Biochemist: The target is a Gp49-like PF05973 family protein from Eubacteriales. Its site spans the N-terminal strand and neighbouring helices, and the binder is a nanobody.

Target: MYNIYFYKDKDGKEPVAEYIIGLSDKKDKDSRIKLNKIRDYIKVLSEYGTKAGEPYLKHLDGDIWELRPLRDRILFVGWKNGSFVLLHQFMKKTQKTPKREIEKAKRELSDLIERGMNYE

Starting nanobody: QVQLVESGGGLVQAGGSLRLSCAASGRTSSILKTAWFRQAPGKEREFVAAVSSDGGTQYADSVKGRFTISRDNAKNTVFLQMNSLKPEDTAVYYCAASLLDLAIPGPSNFHYWGQGTQVTVSS

This is the structural model for those sequences.
């Protein structure tokens, strides 16, 4: 079993948590389906880690992994003491994860390392 | 976003009872699980009890049979009924809410936190 953290940037923003909250506020069927799938896939990550494999998740580059609920992509990293940090979400538009999203995740990881896990 | 406010703490004799309340306000539709944690001086915050939006409950072994968690969905309020209190139950009790319903009840899995309410159990 693995703990799940939401990345919080230096401005206090939590991209994945804010996306989930935004979906929760909407009443349409599409938002409900997306939210349920995201929560299911995060639960799979918590229970099995990266051993869950496809179709749930995929390794990308270096320390960066992606969770693959429907057309949502959530980039994440392994962290200390049996945990994962969910960095940010984007919508799949192409077969390959855009390099800009991987580079953004690397910047988020660097920020996380520099500031540690002291989320307020 | 979401605010959580605890109430019902206080001083009680060993063997007594208290009922804690956690009122949630704001954008509460995002909450899937509400839990109570506690922290005694010099100790780590520990899990006490949780209730999921579907009504499932979890308890720490140290409180099973003595504590009961319940939810009033109409009032967005979660309760912790604490019976047969012991001095080792003395702590600050925190209400916490999660965007997720994970099996591990660690504090890092909870997004919203109350400020806490003191419970003191005297001998």
């Amino acid at each position: 079993m693995y703990n799940i953290y939401f990345y919080k940037d230096k401005d206090g923003k939590e991209p994945v948590a804010e996306y989930i909250i935004g979906l929760s506020d909407k009443k349409d069927k599409d938002s409900r389906i997306k939210l349920n799938k995201i929560r299911d896939y995060i639960k799979v990550l918590s229970e099995y880690g990266t051993k869950a494999g496809e179709p749930y998740l995929k390794h990308l580059d270096g320390d960066i992994w992606e969770l693959r609920p429907l057309r949502d992509r959530i980039l994440f990293v392994g962290w200390k003491n049996g945990s994962f940090v969910l960095l940010h979400q984007f919508m799949k538009k192409t077969q390959k994860t855009p390099k800009r999203e991987i580079e953004k995740a690397k910047r988020e990881l660097s920020d996380l390392i520099e500031r540690g896990m002291n989320y307020e | 976003q979401v605010q959580l406010v605890e109430s019902g703490g206080g001083l009680v004799q060993a063997g007594g009872s208290l009922r804690l309340s956690c009122a949630a306000s704001g954008r509460t539709s995002s909450i899937l699980k509400t839990a109570w944690f506690r922290q005694a001086p010099g100790k780590e915050r520990e899990f006490v009890a949780a209730v999921s939006s579907d009504g499932g409950t979890q308890y720490a072994d140290s409180v099973k049979g003595r504590f009961t968690i319940s939810r009033d969905n109409a009032k967005n309020t979660v309760f912790l009924q604490m019976n047969s209190l012991k001095p080792e139950d003395t702590a600050v009790y925190y209400c916490a809410a999660s965007l997720l319903d994970l099996a591990i009840p660690g504090p890092s899995n909870f997004h919203y936190w109350g400020q806490g309410t003191q419970v003191t159990v005297s001998s």

Structural biologist: All structures and binding outcomes here come from computation rather than measurement. Numbering is sequential along each chain, with no antibody scheme.

Biochemist: The first mutation is R27→N in the binder's CDR1. The arginine forms a salt bridge with target D25. What happens?

Structural biologist: It is predicted to stabilize the complex, and the variant becomes the current lead. N27 hydrogen-bonds to the target's S24 backbone, replacing binder S29 there, while binder Q1's backbone bonds to D25. This rearrangement may outweigh the lost charge pair.

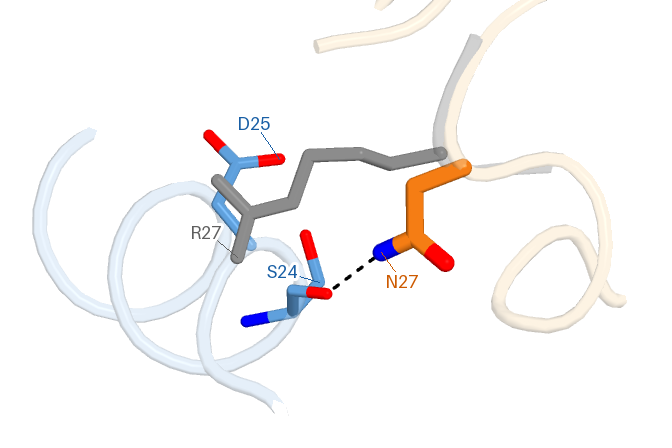
R27→N near target S24 and D25, with the old binder overlaid on the new pose (old side chain gray, new orange, target blue). In every panel, a dashed line is a polar contact in that particular model; the text follows the consensus of the predictions, so the two can differ.

Biochemist: What about H111→F in CDR3, where histidine rests against target I21?

Structural biologist: The prediction is a more stable complex, so the mutation stays. Phenylalanine reaches target F6, A17, I20 and I21, a hydrophobic patch that probably suits its nonpolar ring better than polar histidine.

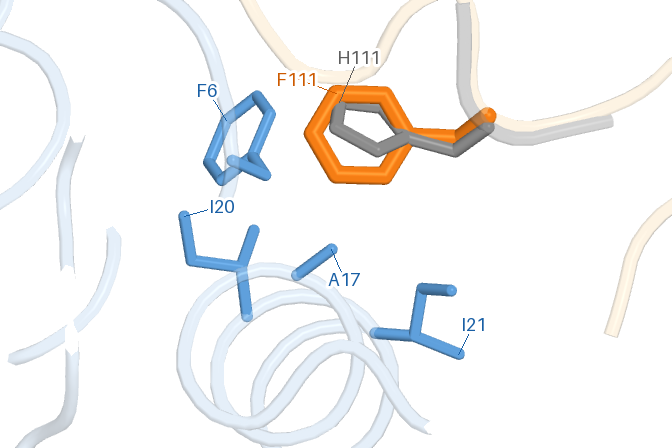
H111→F with target F6, A17, I20 and I21.

Biochemist: Next come S53→W, A103→P and S108→Q. S53 in CDR2 has no lasting contact; in CDR3, A103 touches target M1, and S108 touches Y5 and Y119.

Structural biologist: Together they are predicted to stabilize the complex, and all join the current lead. P103 adds target S46, while Q108 keeps both tyrosines and hydrogen-bonds to the target's I4 backbone, as binder N109 now does. W53 finds no steady partner. Better engagement of the strand may help, but no mutation can be credited alone.

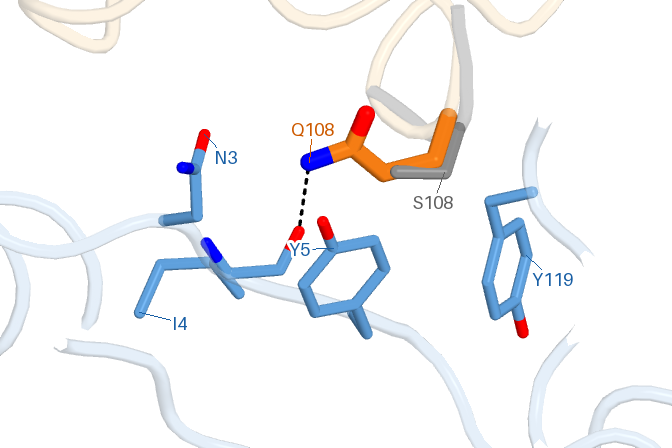
S108→Q with target N3, I4, Y5 and Y119.

Biochemist: And S30→G, L32→K and I104→L? In CDR1, S30's backbone bonds to target R39 and L32 lies against it; CDR3's I104 covers target M1, Y2 and N3.

Structural biologist: Strong destabilization is predicted, so the current lead stands. Those contacts persist, but K32 puts a positive charge beside R39, and binder Q108 and N109 lose their strand bonds. Repulsion plausibly contributes.

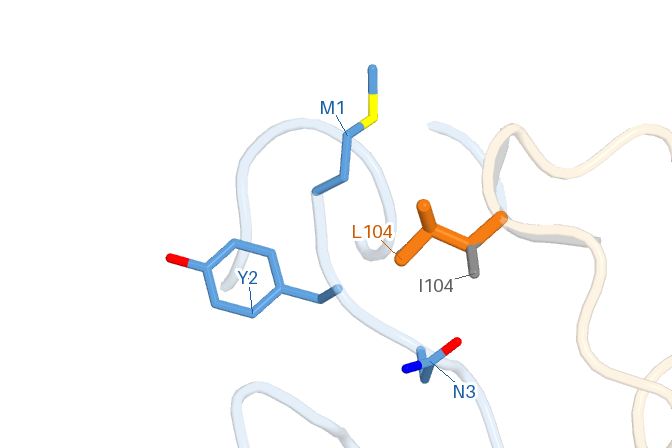
I104→L with target M1, Y2 and N3.

Biochemist: How about N27→R, N109→T and F111→A? The asparagines bond to the target backbone at S24 and I4, respectively, and F111 covers the hydrophobic patch.

Structural biologist: This set is predicted to destabilize the complex greatly and is dropped. The binder cannot be placed reliably, so new contacts are unknown. Removing the ring is one suspect.

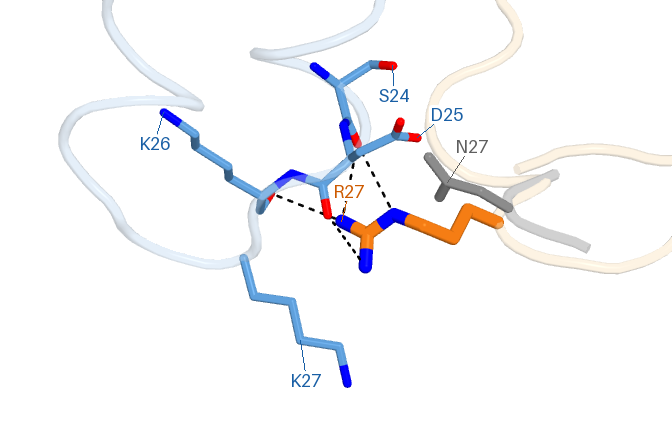
N27→R near target S24, D25, K26 and K27.

Biochemist: What does L100→I do? This CDR3 leucine sits against target R39 and I42.

Structural biologist: The modelled complex is much less stable, so leucine stays. Isoleucine only grazes target F6, I20, R39 and I42, and binder D101 loses its salt bridge to target K43. Branching next to the backbone probably spoils the fit despite similar hydrophobicity.

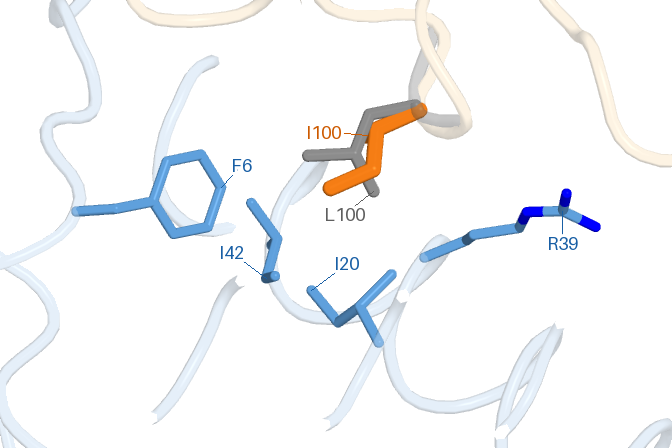
L100→I with target F6, I20, R39 and I42.

Biochemist: And N109→K, replacing the asparagine bonded to the target's I4 backbone?

Structural biologist: It is predicted to destabilize the complex sharply and is set aside. Lysine bonds to target N3 instead, and binder Q108 also loses its I4 bond. A short amide seems better matched to this strand.

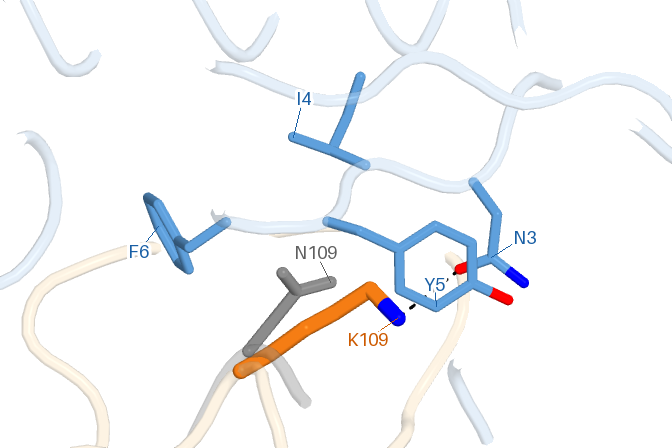
N109→K with target N3, I4, Y5 and F6.

Biochemist: This round combines D101→Q, Q108→V and F111→W. D101 pairs with target K43, Q108 meets I4, Y5 and Y119, and F111 occupies the patch.

Structural biologist: A large predicted loss of stability leaves the current lead unchanged. Q101 scarcely reaches K43 and V108 keeps only Y5, while W111 still covers the patch. The lost polar bonds may matter, though tryptophan's bulk could too.

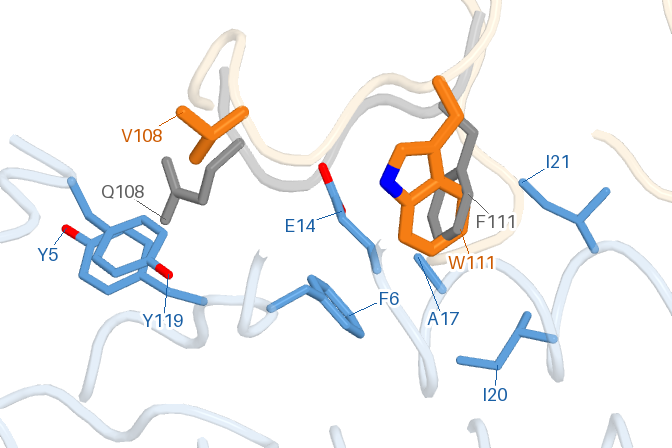
F111→W and Q108→V with target Y5, F6, A17, I20, I21 and Y119.

Biochemist: What of S30→G, L99→V and P103→V? The S30 and L99 backbones bond to target R39. L99 also contacts target I20, I21 and S24, and P103 contacts M1 and S46.

Structural biologist: They are predicted to destabilize the complex markedly, and none is kept. Both backbone bonds survive, but V99 loses I20 and I21, and V103 loses S46. Reduced packing against the helices is a likely cause.

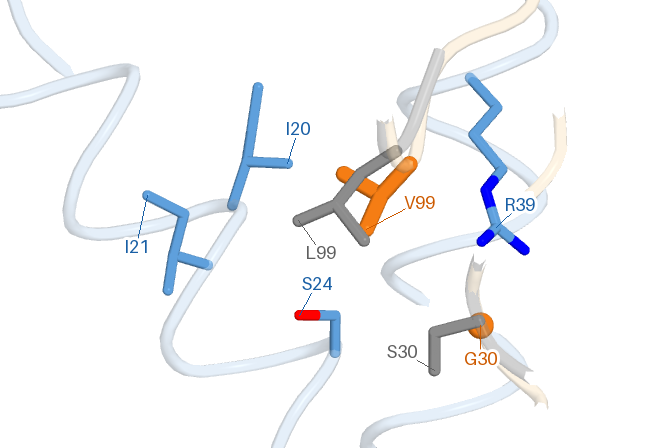
L99→V and S30→G with target I20, I21, S24 and R39.

Biochemist: Then D101→E, I104→V and Y112→K? D101 pairs with target K43, I104 covers the target's first three residues, and CDR3's Y112 brushes I21 and S24.

Structural biologist: Predicted stability falls steeply, so these are discarded. E101 loses the salt bridge despite keeping its charge, V104 retains only M1, and K112 has no steady contact. Side-chain length may matter, but the effects cannot be separated.

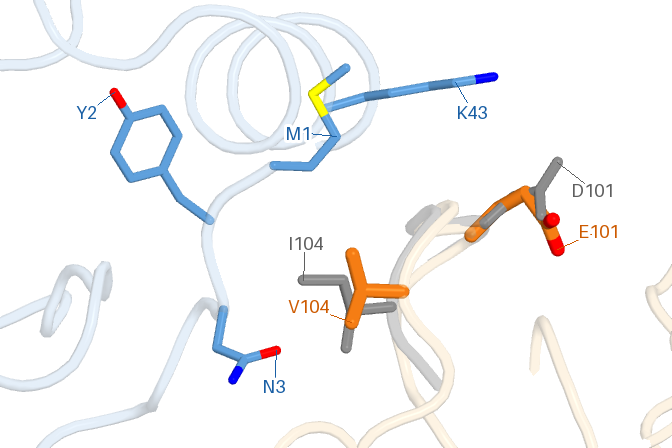
I104→V and D101→E with target M1, Y2, N3 and K43.

Biochemist: How does L100→D fare, at the leucine touching target R39 and I42?

Structural biologist: It is predicted to destabilize the complex severely and is dropped. No dependable arrangement emerges. Burying a carboxylate near I42 probably costs more than attraction to R39 could repay.

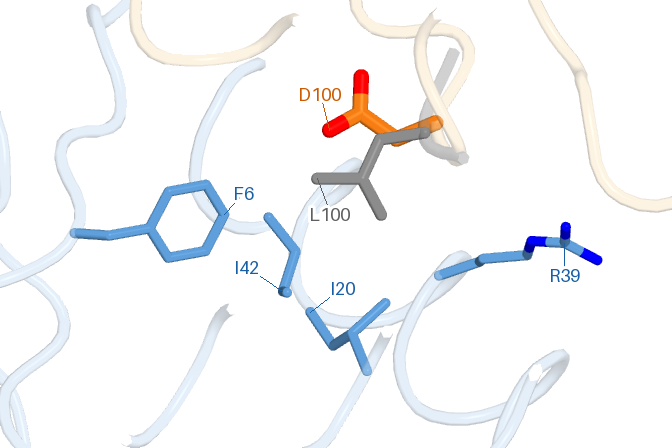
L100→D overlaid on the earlier pose, with target F6, I20, R39 and I42.

Biochemist: And P103→I, where proline meets target M1 and S46?

Structural biologist: The complex is predicted to be less stable, so proline remains. Isoleucine keeps M1 but trades S46 for E47. Proline's compact, rigid ring may position the loop better.

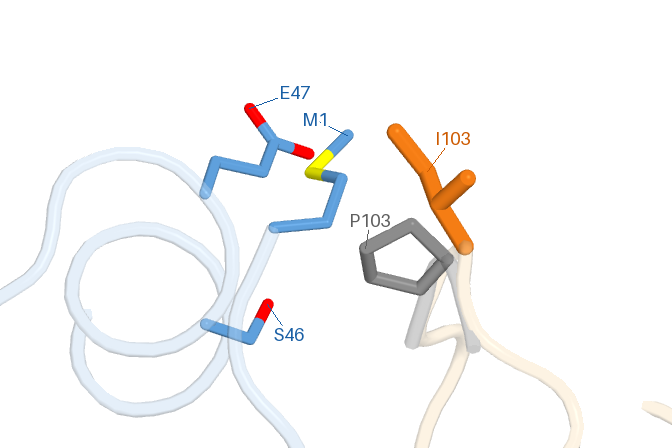
P103→I with target M1, S46 and E47.

Biochemist: What about F111→Y, at the ring contacting target F6, A17, I20 and I21?

Structural biologist: Tyrosine is predicted to destabilize the complex strongly, and phenylalanine stays. The ring loses I20, and binder Q108 loses its strand bond. The added hydroxyl may fit poorly in this nonpolar patch.

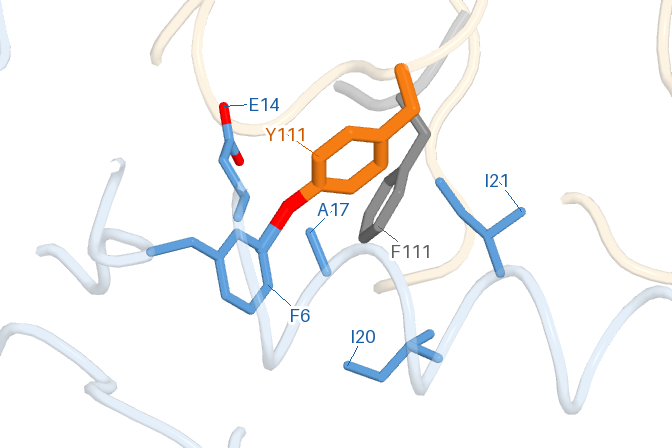
F111→Y with target F6, E14, A17, I20 and I21.

Biochemist: Next are S30→D, L99→S and N109→L. The S30 and L99 backbones bond to target R39, L99 lies along I20, I21 and S24, and N109 bonds to I4.

Structural biologist: Heavy destabilization is predicted, and the current lead holds. The binder's placement is too uncertain to read contacts. Serine offers less hydrophobic surface and leucine's side chain cannot hydrogen-bond, so either might contribute.

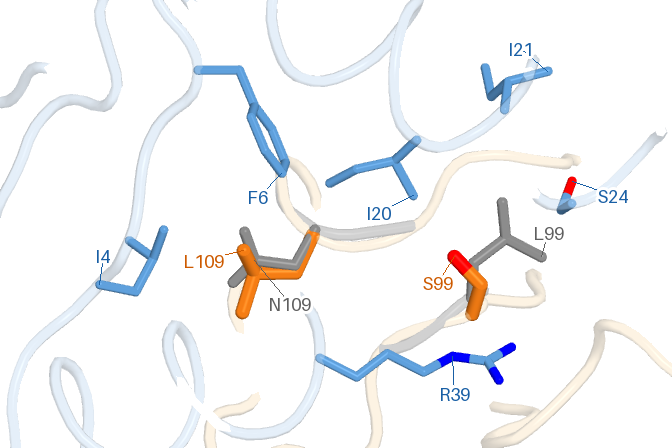
L99→S and N109→L overlaid on the earlier pose, with target I4, F6, I20, I21, S24 and R39.

Biochemist: And L32→H, where leucine leans on target R39?

Structural biologist: Predicted stability is essentially unchanged, so leucine is retained. Histidine keeps the contact and adds a hydrogen bond to R39, perhaps offset by the cost of shedding water.

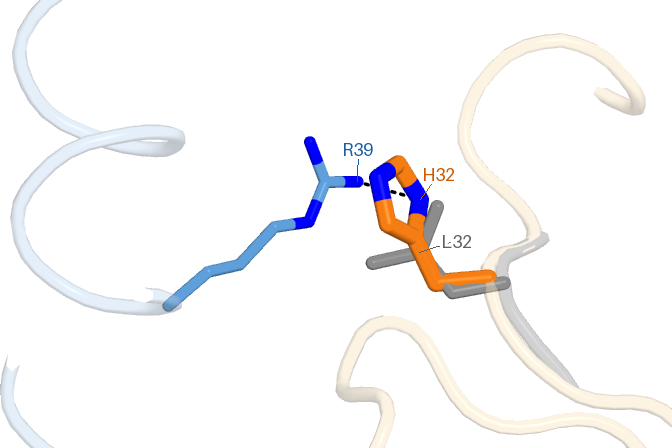
L32→H with target R39.

Biochemist: What does Y112→Q do? The tyrosine only skims target I21 and S24.

Structural biologist: It is predicted to destabilize the complex greatly and is not adopted. No reliable binding geometry emerges. Such light contacts do not explain this; tyrosine might support CDR3's shape.

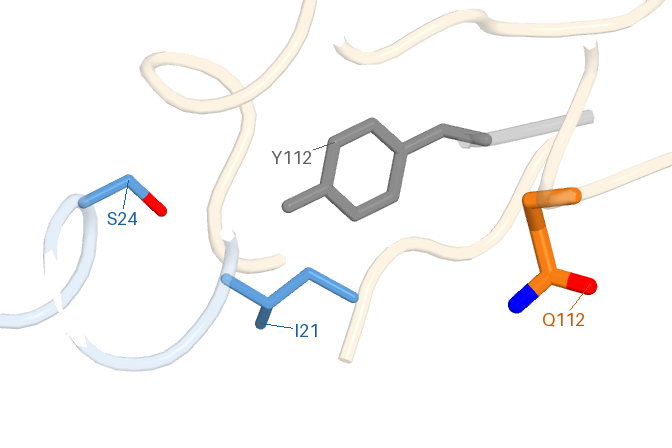
Y112→Q with target I21 and S24.

Biochemist: Which design comes out best?

Structural biologist: The one carrying R27→N, S53→W, A103→P, S108→Q and H111→F. Its complex is predicted to be far more stable than the starting one, with a confidently modelled interface.

Final nanobody: QVQLVESGGGLVQAGGSLRLSCAASGNTSSILKTAWFRQAPGKEREFVAAVSWDGGTQYADSVKGRFTISRDNAKNTVFLQMNSLKPEDTAVYYCAASLLDLPIPGPQNFFYWGQGTQVTVSS

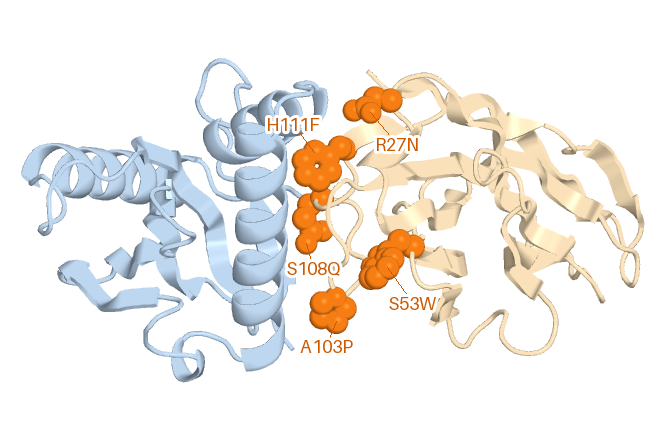
The final complex, with the target pale blue, the binder pale orange and mutated side chains as orange spheres.

Biochemist: So what does this target want from a binder?

Structural biologist: The predictions favor a closely fitted CDR3. Against the target's helices, they favor leucines at binder positions 99 and 100, phenylalanine at 111 and proline at 103. Along the target's N-terminal strand, they favor asparagine at 109 for backbone hydrogen bonding. Binder D101, I104 and Q108 supply a salt bridge, packing and another strand bond, though they change only in combinations; L102 packs too but is never varied. Tyrosine at 112 is worth keeping despite its sparse contacts.

In CDR1, asparagine is favored over arginine at 27, and 32 accepts leucine or histidine. The predictions disfavor aspartate or isoleucine at 100, lysine at 109, tyrosine at 111 and, less certainly, positive charge beside target R39. Even conservative mutations can be costly here.